The starting design was an 85-residue helical minibinder, modelled against a BTB domain-containing protein from Pseudogymnoascus.

The target sequence, possibly a single domain of that protein: MTATDYKTTNKDVLQGFKTIPHALTMAPKSAVMPLSQAEFQNQVVTIYAGRDCHSHFTLPKDLLCYYSRTFARHFNGTSTEAMSGFLTLPAVDPALFRVLVDYIEHGLAAFPYSFAGIMGREGDGAAAAAYGVISDCARTLERFLRVCAAYDVHEAGLAIYEPLTMCICLAQSYGIDIKRVLTDRFIDTILETLPDLPGGNPVLVLLAQVRIADTVINNQLASM

The starting binder: SPQRFVKLFQVVFHIVHVWMRELRRRSGPFGAPTPEEYLEAFHEFLEEVQEMSDEEQRELFEEIAEEMDEEDAEELRRLMDILFA

The binder's first helix lay along the target, with Val6 and Phe9 on a largely hydrophobic surface around target Met166, Cys169 and Leu170. In the following loop, binder Phe30 reached target Phe40, and from the second helix, binder Leu39 met target Leu158 and Tyr161.

Each step made one or more substitutions in the baseline, the best binder up to that point. All structures and binding effects here came from computation, not experiment.

The first step put serine in place of Pro2, and my read of the prediction was no real difference in affinity. Proline had rested against target Ser173 at the start of the first helix, while serine only grazed it, so that contact seemed to matter little. Pro2 stayed.

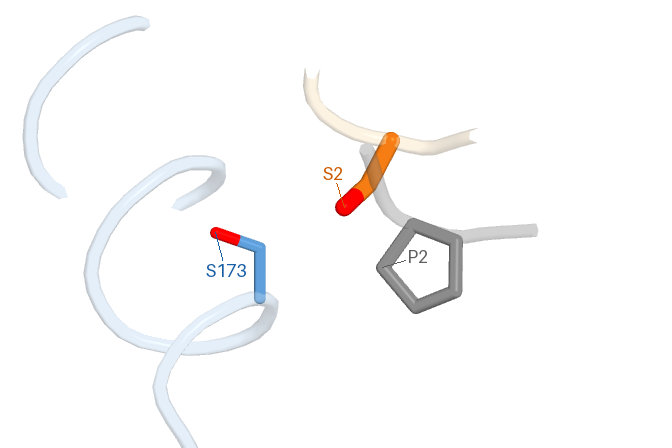
Serine (orange) in place of Pro2 (gray), with target Ser173 in blue. Dashes in these pictures mark polar contacts in a single prediction; the text follows the consensus of the predictions, so the two can differ.

With leucine in place of Arg26, the computed guess was that binding was essentially unchanged. Arginine, late in the first helix, had no consistent partner. Leucine reached target Val13, and binder Glu37 met target Lys29, but these additions apparently counted for little. Arg26 was kept.

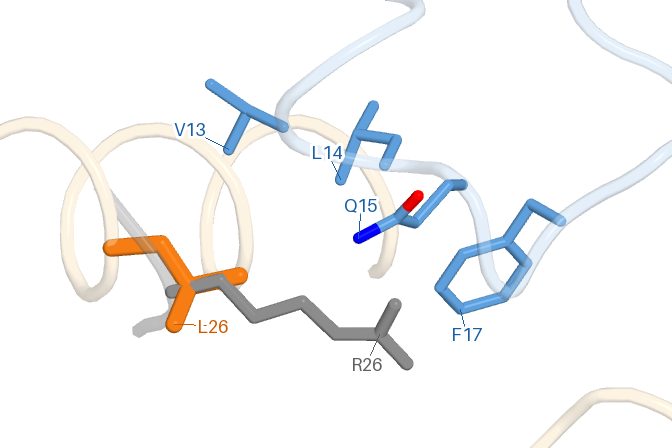
Leucine in place of Arg26, with target Val13, Leu14, Gln15 and Phe17.

Arginine in place of Glu63 left the modelled grip about as tight as before. On the third helix, glutamate had only brushed target Lys18, and arginine found no lasting contact, although binder His43 picked up target Leu197. The charge reversal was probably too peripheral to matter, and it was dropped.

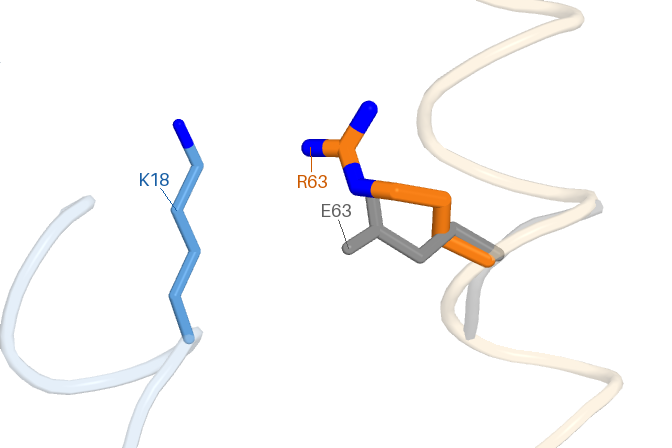
Arginine in place of Glu63 near target Lys18, with the old binder laid onto the new pose.

The variant with alanine in place of Val6 was predicted to bind more strongly than the baseline. Valine had touched target Met119, Cys169 and Leu170. Alanine kept Leu170 and traded the others for Met166. It suits a helix better than branched valine does, and its small methyl group may also have fitted this surface more comfortably. Ala6 joined the baseline.

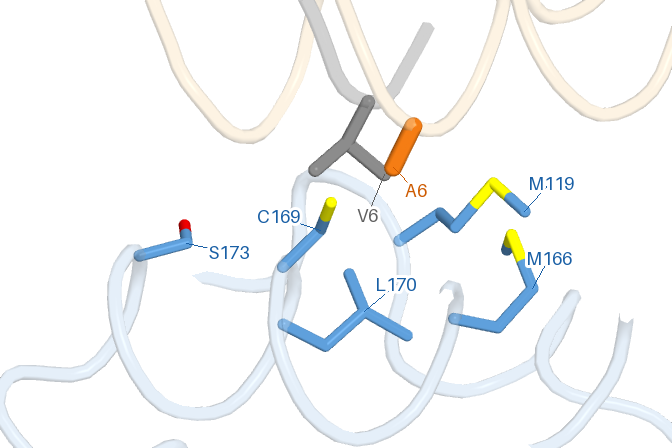
Alanine in place of Val6, with target Met119, Met166, Cys169 and Leu170.

The next step combined tyrosine in place of Ser27 with arginine in place of Glu36, and the expected effect was much stronger binding. Serine had skimmed target Val13, whereas tyrosine lay against target Pro28. On the second helix, Glu36 had sat close to another negative charge, target Glu155, and arginine turned that pairing into a salt bridge. Swapping repulsion for attraction was a plausible explanation, but neither substitution was tested alone. Both were carried forward.

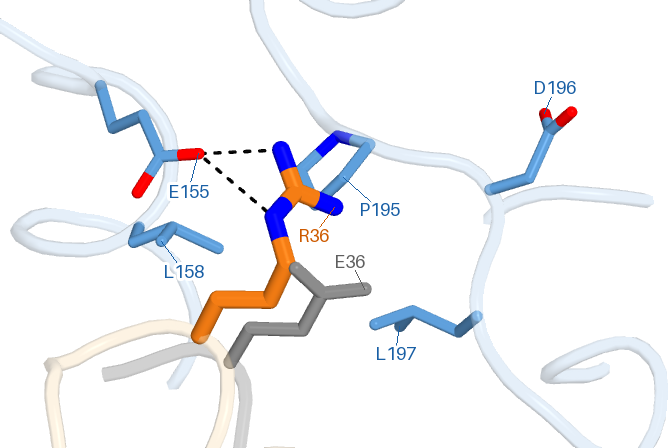
Arginine in place of Glu36, with target Glu155, Leu158 and Pro195.

Methionine in place of Gln3 came next, and I read the prediction as a gain in affinity. Glutamine had hydrogen-bonded to target Ser173, Tyr174 and the backbone of Gly120. Methionine gave up those bonds but nestled against the same residues, plus target Met119 and Leu170. Covering nonpolar surface was probably worth more than hydrogen bonds that water could also supply. Met3 entered the baseline.

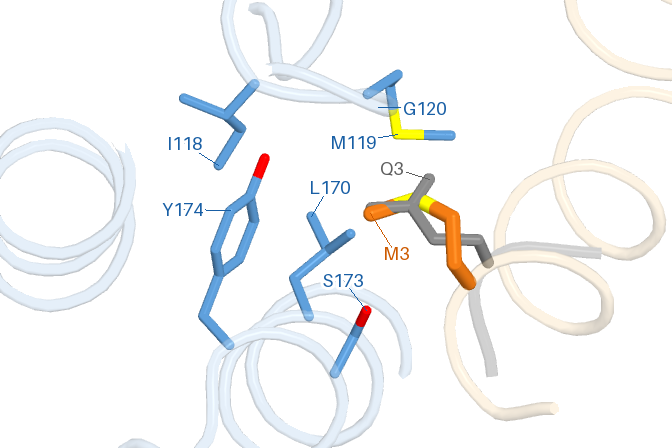
Methionine in place of Gln3, with target Met119, Gly120, Leu170, Ser173 and Tyr174.

For methionine in place of Pro35, the model's guess was little change in binding. Early in the second helix, proline had contacted target Tyr67, Tyr103, Gly107 and Leu158. Methionine contacted target Tyr103, Leu108 and Leu158, which looked like an even trade. The baseline stood.

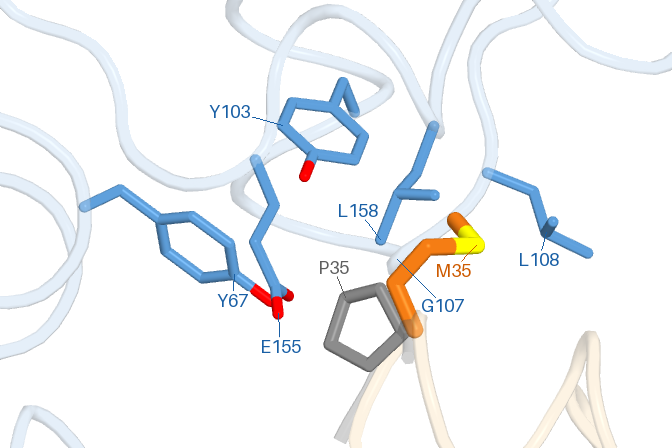
Methionine in place of Pro35, with target Tyr67, Tyr103, Leu108 and Leu158.

With methionine in place of Val16, the predicted grip was neither clearly tighter nor looser. The binder shifted on the target, but neither side chain made a sustained contact from this spot on the first helix, so the extra length seemed to go unused. Val16 remained.

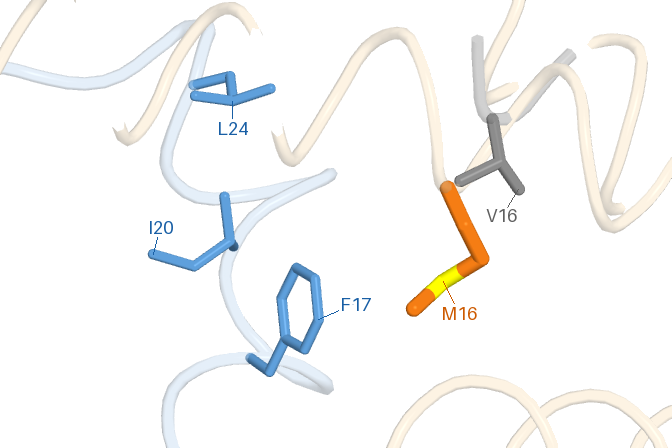
Methionine in place of Val16, with target Phe17, Ile20 and Leu24.

A variant carrying aspartate in place of Met3 and histidine in place of Glu48 was computed to bind less strongly than the baseline. Aspartate lost methionine's packing and made only a hydrogen bond to the backbone of target Gly120. On the second helix, histidine lost a glancing contact with target Thr19. A short, charged side chain in a mostly nonpolar patch was the likelier cause, though the pairing left that unproven. Neither was kept.

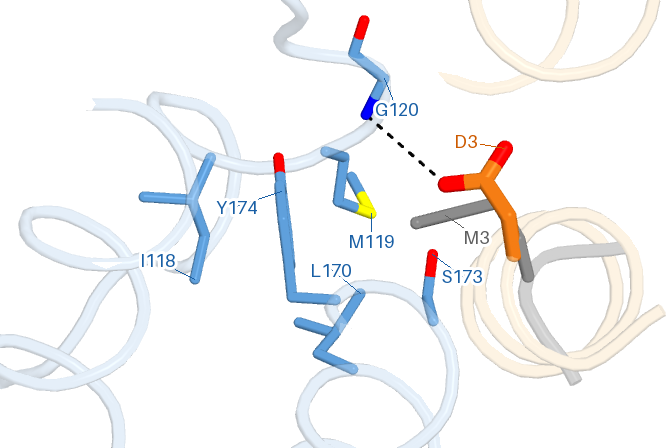
Aspartate in place of Met3, with target Met119, Gly120, Leu170 and Tyr174.

The expected effect of glutamine in place of Phe13, together with methionine in place of Pro35, was stronger binding. Phenylalanine had leaned on the charged target Glu162. Glutamine kept that contact and added a hydrogen bond, and binder His17 bonded to the same glutamate. Met35 sat against target Tyr103, Leu158 and Ala159, with a backbone hydrogen bond to target Glu155. Because Met35 alone had made no real difference, the gain probably depended on Gln13, by itself or in combination. Both joined the baseline.

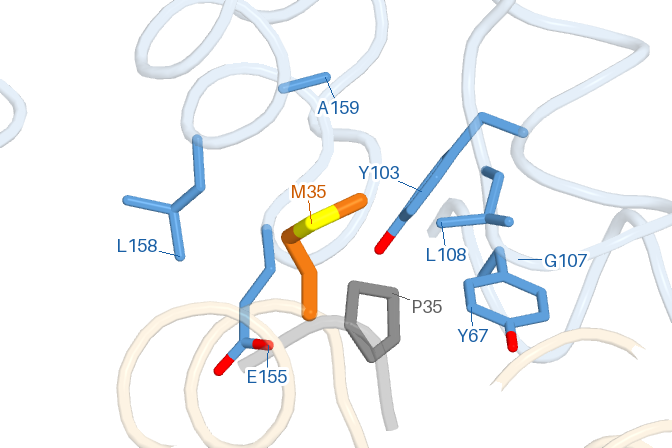
Methionine in place of Pro35, with target Tyr103, Glu155, Leu158 and Ala159.

My read on isoleucine in place of Leu39 was no real difference in predicted affinity. The pose moved, yet isoleucine touched target Leu158, Tyr161 and Leu197 just as leucine had. This hydrophobic patch seemed to accept either shape, and Leu39 stayed.

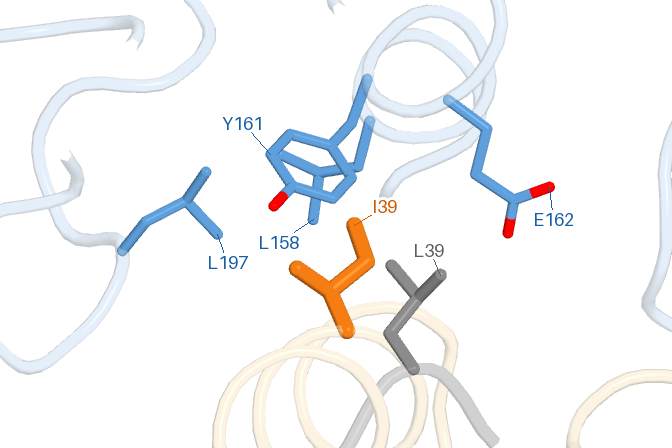
Isoleucine in place of Leu39, with target Leu158, Tyr161 and Leu197.

Tryptophan in place of Phe9, by the computed estimate, weakened binding. The bigger ring kept phenylalanine's contacts with target Glu162, Thr165 and Met166 and added Tyr161, but binder Gln13 lost its hydrogen bond to target Glu162. The added bulk may have disturbed that neighbouring polar pairing. Phe9 was retained.

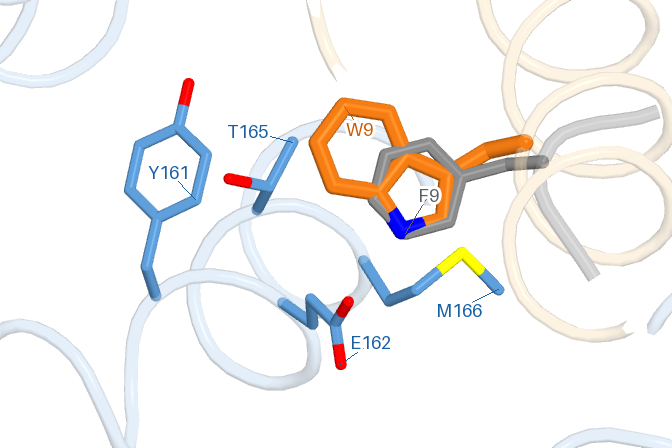
Tryptophan in place of Phe9, with target Tyr161, Glu162, Thr165 and Met166.

Methionine in place of Phe30 gave much the same modelled grip. From the loop, it kept the contacts with target Phe40 and Tyr66 and also reached target Pro34, Leu35 and Ser36. Its wider reach may merely have made up for losing a rigid aromatic ring. The substitution was set aside.

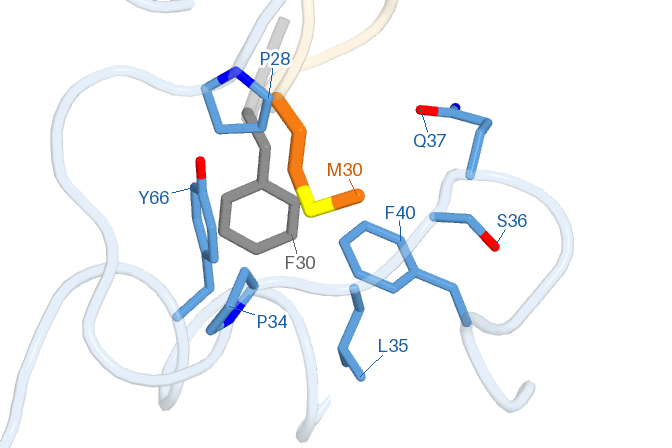
Methionine in place of Phe30, with target Pro34, Leu35, Ser36, Phe40 and Tyr66.

A variant with aspartate in place of both Glu47 and Glu51 was predicted to bind about as strongly as the baseline. These second-helix positions had no regular target partner before or after, and their charge was unchanged, which fitted the flat result. The glutamates stayed.

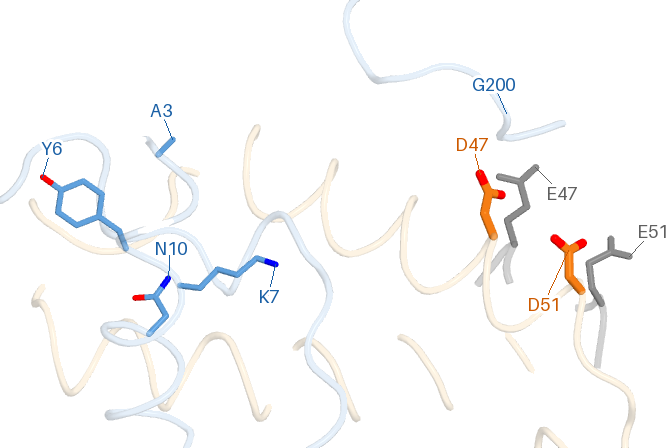
Aspartate in place of Glu47 and Glu51, with target Tyr6, Lys7 and Asn10.

With tyrosine in place of Leu23 and tryptophan in place of Tyr27, binding was expected to get neither stronger nor weaker. Tyr23 preserved leucine's contact with target Leu24 and hydrogen-bonded to the backbone of target Met26. Trp27 lay on target Pro28, which Tyr27 no longer touched reliably in this baseline. Meanwhile, binder Gln13 lost its packing against target Glu162, so gains and losses may have cancelled. Neither substitution was adopted.

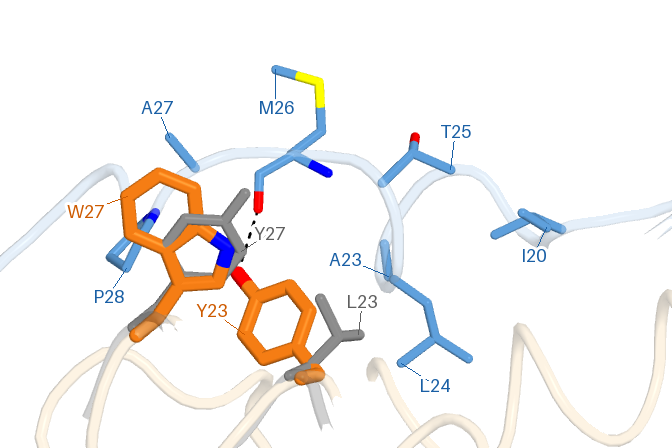
Tyrosine in place of Leu23 and tryptophan in place of Tyr27, with target Leu24, Met26 and Pro28.

The best design overall carried Met3, Ala6, Gln13, Tyr27, Met35 and Arg36. It was predicted to bind far better than the start, with a confidently modelled interface.

Its sequence: SPMRFAKLFQVVQHIVHVWMRELRRRYGPFGAPTMREYLEAFHEFLEEVQEMSDEEQRELFEEIAEEMDEEDAEELRRLMDILFA

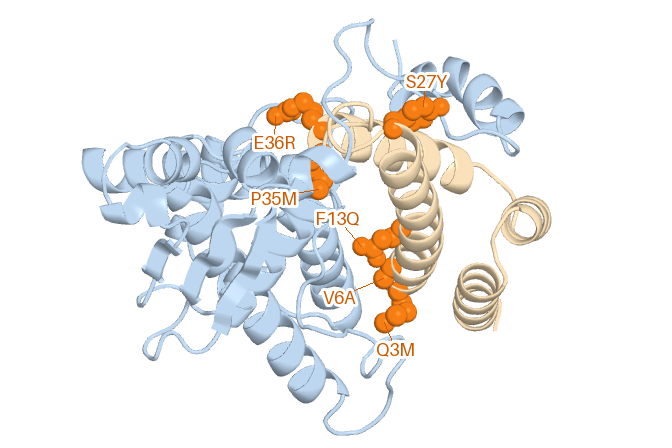
The final complex, with the target in pale blue, the binder in pale orange and side chains that differ from the start as orange spheres.

Along the binder's first helix, the predictions favored a long nonpolar side chain at position 3 and a small one at 6, facing the patch around target Met119, Met166 and Leu170. They preferred phenylalanine to tryptophan at 9 and, alongside Met35, a hydrogen-bond donor at 13 for target Glu162. On the second helix they favored a positive charge at 36 near target Glu155, though that arrived only together with Tyr27. Binder positions 30, 35 and 39 supplied hydrophobic contacts, and each tolerated another nonpolar side chain. The things to avoid appeared to be an acidic residue at 3 or 36, and extra bulk at 6 or 9.